The starting design was an 83-residue helical minibinder modelled against the small subunit of nitrite reductase (NADH).

Target sequence: MSAPTMLAWTAVCPLDRLDPDRGVAALVDGVQVALFHTGGELYAVDNLDPVGGAQVMSRGIVGSRGGLPTLASPLHKQVYDLTTGRCLDLPGVALRRHEVRCRDGLVEVRLRQEE

Starting binder sequence: PSVMYLFLQVVSMAELKQDPGPVMKELDKALKEASKEELKEVLELMKEVLEDYENSPKAFLPDISEPKKIAEDYIKLVEKMLQ

Computed backbone of the complex, before any changes:
């Protein structure tokens, strides 16, 4: 069996550039990623809104639904669960999530290969 | 794609220092074909984006002068189209 391919961590921005509940867009290895720092946790998702087909999710509205952190599309009413990437309103629709961490005050992202 | 989507894609590309030129050509065409109601809607969005640059600059990586200018120019264009 072949070993899984490991992508590198990419430093994106200092943690203090992520205002609570406000997204930041970044370009990581050619992929637009939206970053969020909410509820003391970091989240990274594709900036592409799969419903609208546009790179807009960093402008989405962070919220909460039953204690779950959510992200609402800025142009559509679709709401996504940030912990899974799944759309709460449309079965089979999801934002691809990427790995994210804070190391030495820097937010780092590692792209997820599989959708 | 609606004029709202195209505008947000233009400014998102410019924010990340990607060339928005091809999407701007699509946006320009779509604006010429847009209804008065669509033009009013996108104008409100353009003004909201400009306010966001002015009020929340940390949400955008370090240099937003280009996407800000693009938004200002499109606001002027659409305001003239609505006269």
């Amino acid at each position: 069996m072949s070993a899984p391919t490991m992508l590198a961590w990419t430093a994106v921005c200092p943690l203090d550039r992520l205002d609570p509940d406000r997204g930041v867009a970044a370009l990581v290895d050619g992929v637009q990623v939206a970053l969020f720092h909410t509820g003391g946790e970091l989240y990274a998702v594709d900036n592409l809104d799969p419903v609208g087909g546009a790179q807009v999710m960093s402008r989405g509205i962070v919220g909460s639904r039953g204690g779950l952190p959510t992200l609402a599309s800025p142009l559509h009413k679709q709401v996504y669960d940030l912990t899974t990437g799944r759309c709460l309103d449309l079965p089979g629709v999801a934002l691809r999530r990427h790995e994210v961490r804070c190391r030495d005050g820097l937010v780092e992202v590692r792209l997820r290969q599989e959708e | 794609p609606s004029v709202m989507y195209l505008f947000l894609q233009v400014v998102s590309m410019a924010e990340l220092k990607q060339d928005p030129g091809p999407v701007m050509k699509e946006l320009d065409k779509a604006l010429k074909e847009a209804s008065k109601e669509e033009l009013k809607e996108v104008l409100e969005l353009m003004k909201e984006v400009l306010e966001d640059y002015e009020n929340s600059p940390k949400a955008f990586l370090p240099d937003i002068s280009e996407p800000k200018k693009i938004a200002e120019d499109y606001i002027k264009l659409v305001e003239k189209m609505l006269q």

All structures and effects on binding described here were computed, and none was measured.

The binder lay with its first helix across a target surface made largely of loops. Binder Y5 rested against target G52, A54 and L75, binder L8 against target V56 and L75, and binder L16 against the target strand residues A26 and Q32. Binder S12 formed hydrogen bonds with target Q32 and the backbone of target Q55. Target R59 made salt bridges with binder E15 and D52, a hydrogen bond with binder Y53 and a packing contact with binder F60. Binder D52 also paired with target R22, and binder L61 lay against target V24.

The mutation S12I, in the binder's first helix, greatly improved predicted binding. The serine's hydrogen bonds to target Q32 and Q55 gave way to packing of isoleucine against target V56 and R59, and binder L8 gained contact with target P74. Covering the valine and the aliphatic part of the arginine with a nonpolar side chain was probably worth more than the lost polar bonds. This variant became the best design so far.

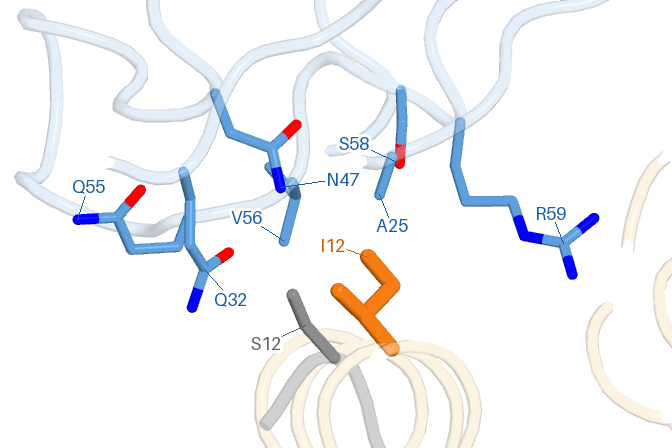
Binder S12I with target A25, Q32, N47, Q55, V56, S58 and R59, showing the old side chain in gray, the new one in orange and target residues in blue. The close-ups each come from a single predicted structure, whose polar contacts are dashed; only those that persist from model to model count as bonds in the text.

With I12W at the same position, the binder was predicted to bind far worse. Whereas isoleucine had fitted against target V56 and R59, the tryptophan variant could not be placed reliably on the target. The indole ring may have been too large for the available space, and I12 was retained.

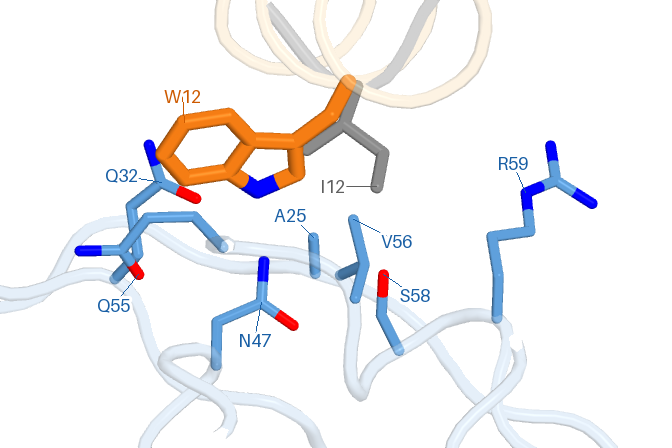
Binder I12W, with the variant superimposed on the earlier design's pose, near target Q32, Q55, V56 and R59.

S56N, in a binder loop, was favored by the calculation. Serine and asparagine both only grazed target R22, so the local contact did not explain the gain. Elsewhere, binder Y5 gained packing against target D49 and P74 and a hydrogen bond to the P74 backbone, while binder L8 lost contact with target L75 and binder Y53 lost its hydrogen bond to target R59. The benefit may therefore have come from a small shift in how the binder sat. S56N was carried forward with S12I.

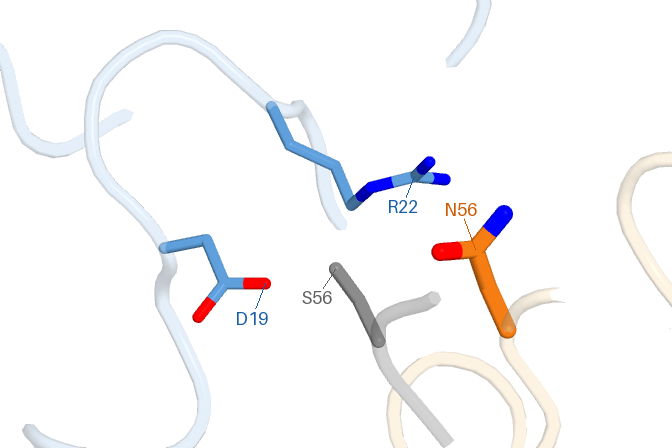
Binder S56N beside target D19 and R22.

Predicted affinity was much lower with I12Q, in the first helix. Glutamine formed a hydrogen bond with target S58 but gave up the packing against target V56 and R59. Binder Y5 and L8 both lost contact with target P74, although L8 regained target L75. A new polar bond apparently could not replace the nonpolar fit, and the mutation was discarded.

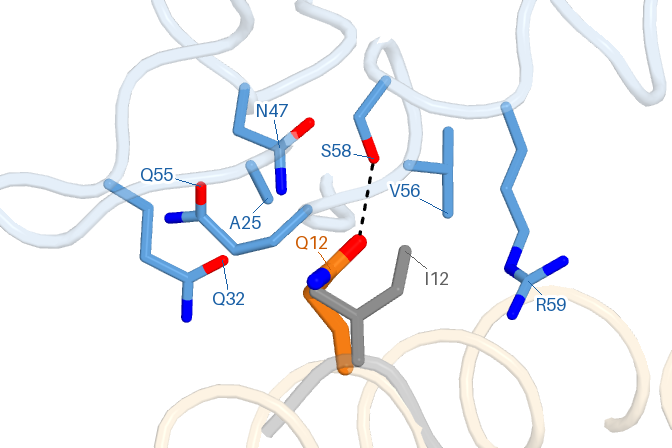
Binder I12Q among target Q55, V56, S58 and R59.

I12T was predicted to be strongly damaging. Threonine is branched like isoleucine but smaller and more polar, and it made only glancing contact with target A25, Q32, N47, Q55 and R59. Binder Y5 lost its hydrogen bonds to target S73 and P74, and binder D52 lost its salt bridge to target R59. Branching alone seemed insufficient to fill this site, so isoleucine stayed.

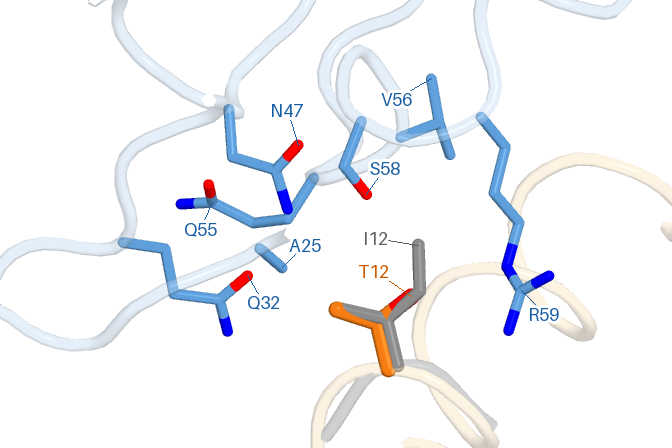
Binder I12T among target A25, Q32, N47, Q55 and R59.

The first-helix mutation Q9D gave higher predicted affinity than the best design so far. Aspartate kept the glutamine's packing against target A54 and Q55 but lost its hydrogen bond to the Q55 backbone, so the contacts offered no clear reason for the gain. A shorter, acidic side chain may have suited a target face that carries several arginines. Q9D was kept alongside S12I and S56N.

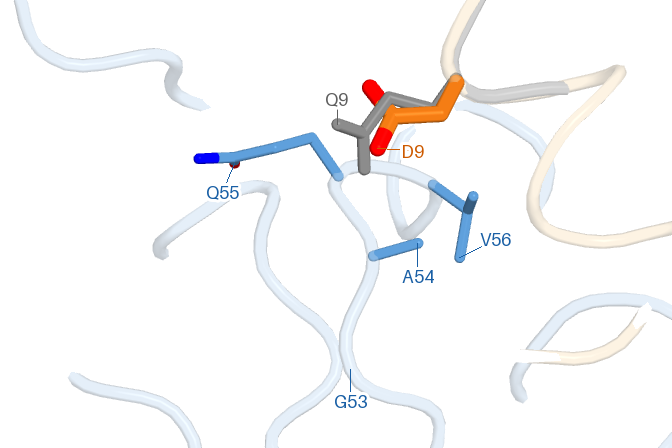
Binder Q9D next to target G53, A54, Q55 and V56.

F60K, in a binder loop, reduced predicted binding. The phenylalanine had lain against target R59, whereas lysine formed a salt bridge with target D19, and binder A59 lost contact with target R22. The new charge pair presumably did not make up for removing an aromatic ring from the arginine. F60 was retained.

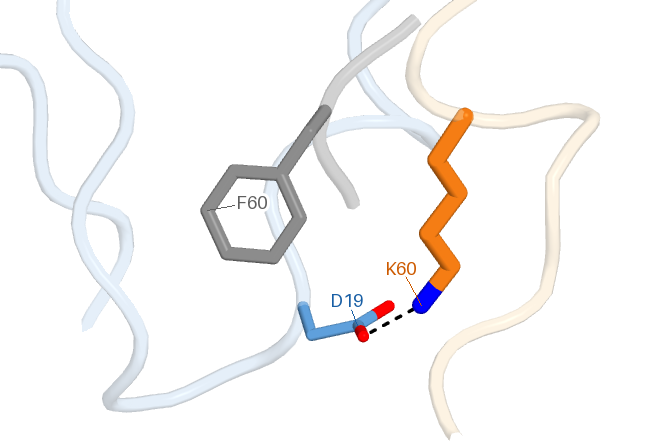
Binder F60K near target D19, with the old binder superimposed on the new pose.

The neighboring loop mutation L61M was predicted to be tolerated, with no clear gain or loss. In the best design so far, the leucine packed against R17 in a target helix, and methionine only brushed that residue. Close packing here thus seemed to contribute little. The mutation was not adopted.

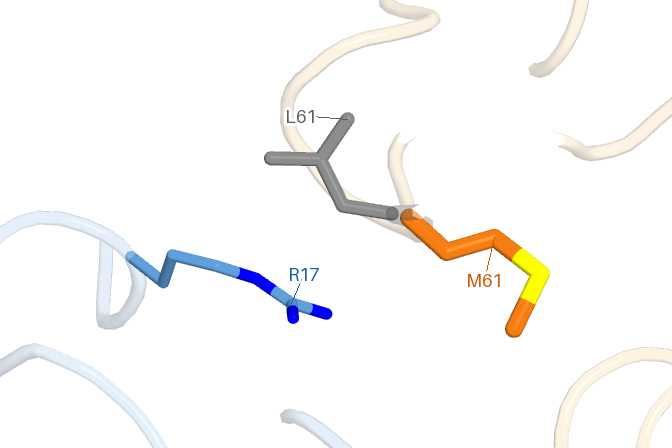
Binder L61M beside target R17.

The calculation strongly disfavored L16R, in the first helix. Leucine had covered the target strand residues A25, A26 and Q32, but no dependable binding arrangement emerged with arginine. A long, charged side chain was probably hard to accommodate against this small, largely nonpolar patch, and L16 was kept.

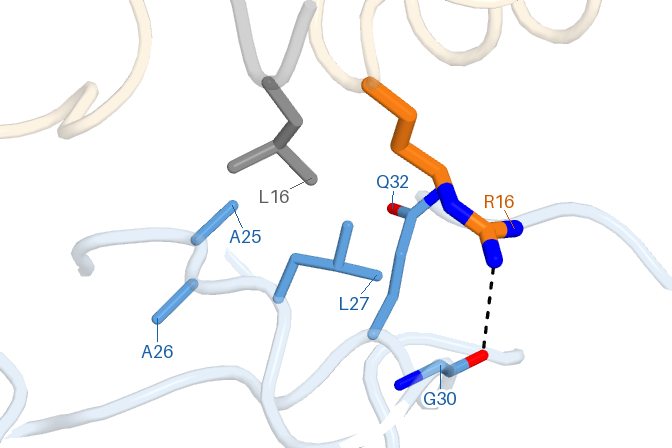
Binder L16R with target A25, A26, L27, G30 and Q32.

A variant carrying V49W, in the binder's third helix, was predicted to bind worse. Valine had packed against target R59, which the tryptophan scarcely contacted despite its size, and binder I12 lost its contact with target V56. The bulky ring may have disturbed the seating of the first helix. This variant was set aside.

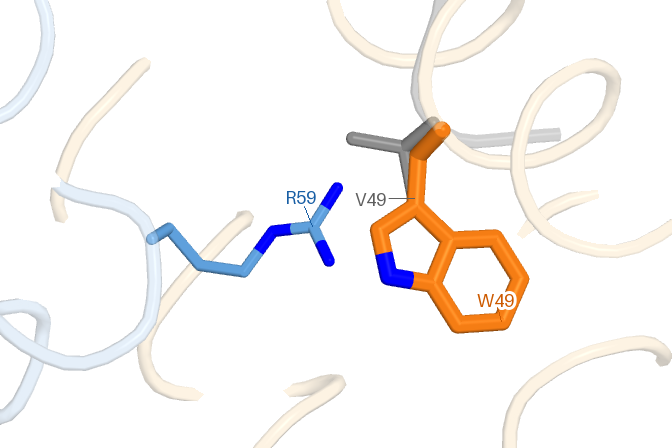
Binder V49W beside target R59.

Predicted binding was essentially unchanged by A59S, in a binder loop. Alanine had rested against target R22, while serine made no persistent contact with the target, which suggested that this contact was dispensable. The best design so far kept its alanine.

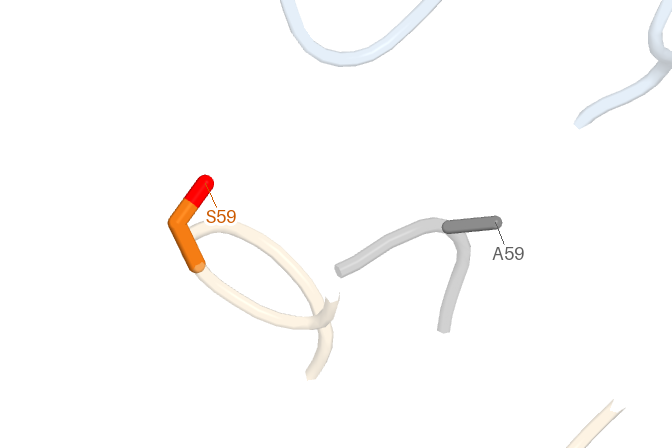
Binder A59S, with the old binder superimposed on the new pose and no target residue close enough to be drawn.

A59G, at the same position, sharply lowered predicted affinity. Glycine lost the packing against target R22 and only skimmed target V24. Because serine had given up the same packing without penalty, that loss was an unlikely explanation. More plausibly, the backbone freedom of glycine loosened the loop that also carries binder F60. The mutation was rejected.

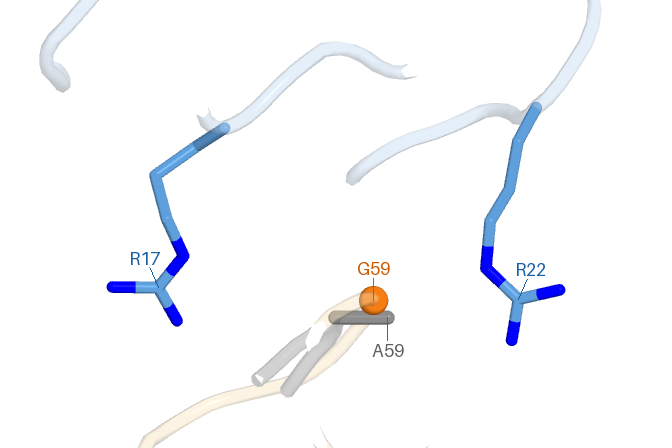
Binder A59G with target R17 and R22.

F60D, in the same loop, was predicted to be damaging. Packing against target R59 was replaced by a backbone hydrogen bond with target R17. Binder D9 gained a hydrogen bond to the backbone of target Q55, and binder A59 lost contact with target R22. Since side chains of either charge fared worse than phenylalanine, loss of the ring was the likeliest common cause, and F60 stayed.

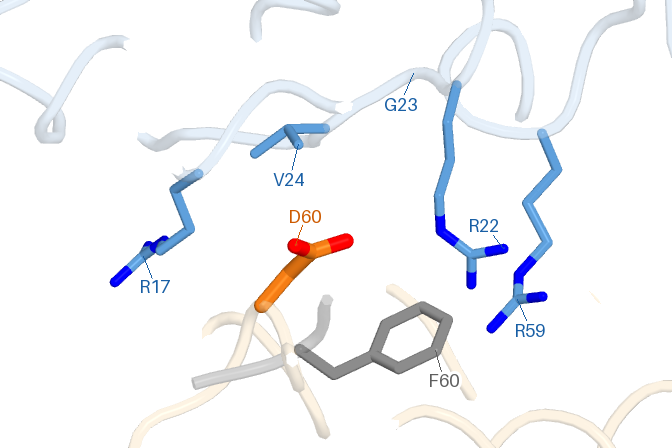
Binder F60D with target R17, R22, G23, V24 and R59.

At the binder's N terminus, P1I reduced predicted binding. Proline had lightly touched target G52, G53 and A54, and isoleucine made similarly faint contact with the two glycines alone. These marginal contacts did not account for the result. Proline was retained.

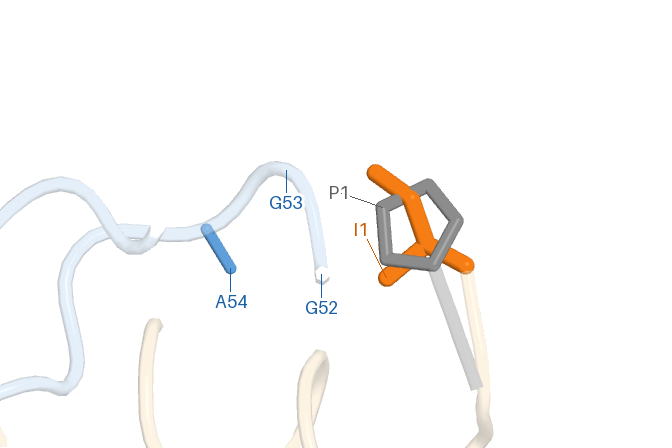
Binder P1I near target G52, G53 and A54.

The charge reversal K58D, in a binder loop, left predicted affinity about the same. Both side chains made only slight contact with target R17, although binder F60 gained a backbone hydrogen bond with that residue. Charge at this peripheral position appeared to matter little, and the mutation was not carried forward.

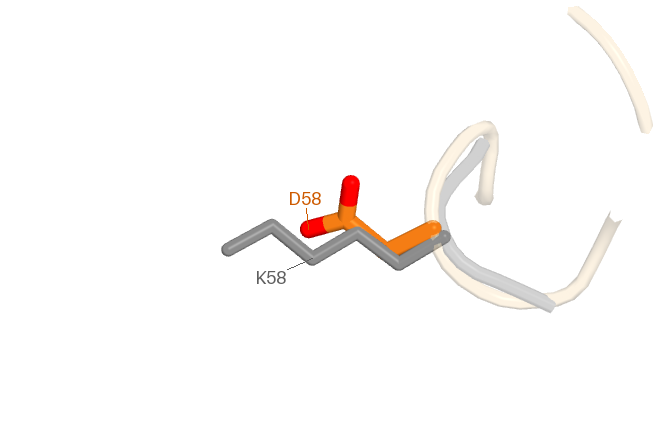
Binder K58D, with no target residue near enough to be shown.

I12W, now made in the design that also contained S56N and Q9D, was again predicted to bind far worse. In place of the isoleucine's defined packing against target V56 and R59, the calculation gave no trustworthy placement of the binder. The added mutations had apparently made no room for tryptophan, and I12 remained.

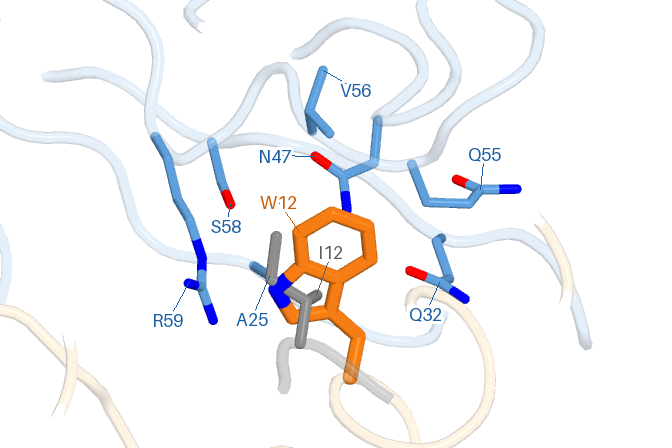
Binder I12W among target A25, Q32, N47, Q55, V56, S58 and R59.

The loop mutation N56Y greatly reduced predicted binding. Asparagine packed against target R22 in the best design so far, and tyrosine did too, so the contacts left the loss unexplained. Serine and asparagine are both small and common in turns, and the larger aromatic residue may have suited the loop's shape less well. N56 was kept.

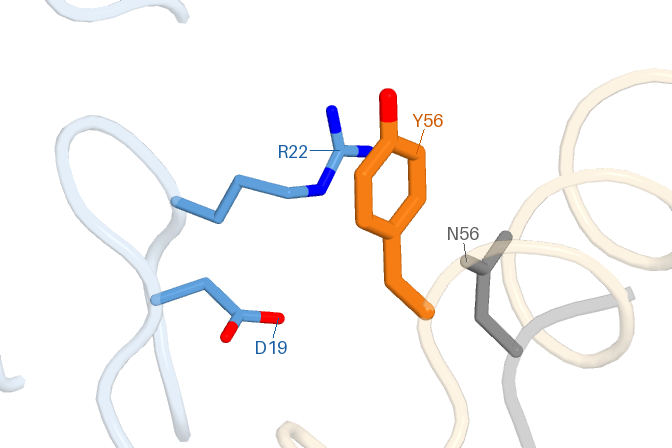
Binder N56Y beside target D19 and R22.

The best design overall combined Q9D, S12I and S56N. It was predicted to bind far better than the starting design, and its interface was modelled with confidence.

Final binder sequence: PSVMYLFLDVVIMAELKQDPGPVMKELDKALKEASKEELKEVLELMKEVLEDYENNPKAFLPDISEPKKIAEDYIKLVEKMLQ

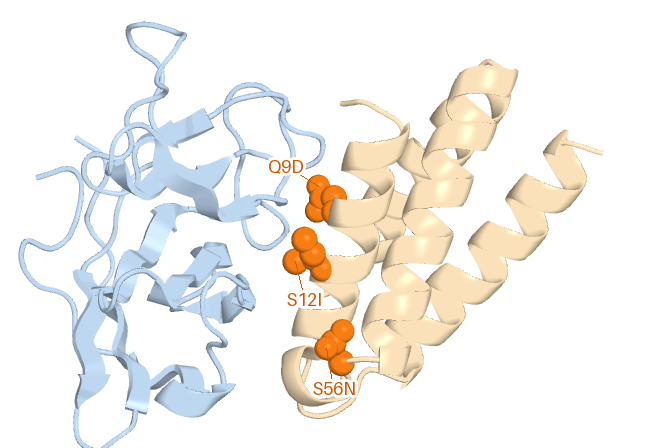
The whole final complex, with the target in pale blue, the binder in pale orange and the side chains that differ from the start as orange spheres.

Taken together, the predictions favored a binder whose first helix laid medium-sized nonpolar side chains against the target. Isoleucine at binder position 12, against target V56 and R59, was strongly preferred to serine, threonine, glutamine and tryptophan. Leucine at position 16, against target A25, A26 and Q32, was strongly preferred to arginine, and aspartate was favored over glutamine at position 9, beside target A54 and Q55. In the final model, binder M4, Y5 and L8 extended this face over the target loops, with Y5 hydrogen bonded to target D49 and S73, and binder Q18 reached target L27 and Q32, although these positions were not varied.

Around target R59, the calculations favored a compact valine at binder position 49 and an aromatic ring at position 60. The acidic binder residues E15 and D52, also not varied, paired with that arginine, and D52 with target R22 as well. In the binder's loops, the preferences were asparagine at position 56, alanine or serine at 59 and proline at 1, while positions 58 and 61 tolerated the mutations tried. The predictions argued against bulky rings at positions 12, 49 and 56, against glycine at 59, and against trading the nonpolar packing at 12, 16 or 60 for polar or charged side chains, even where these formed a new hydrogen bond or salt bridge.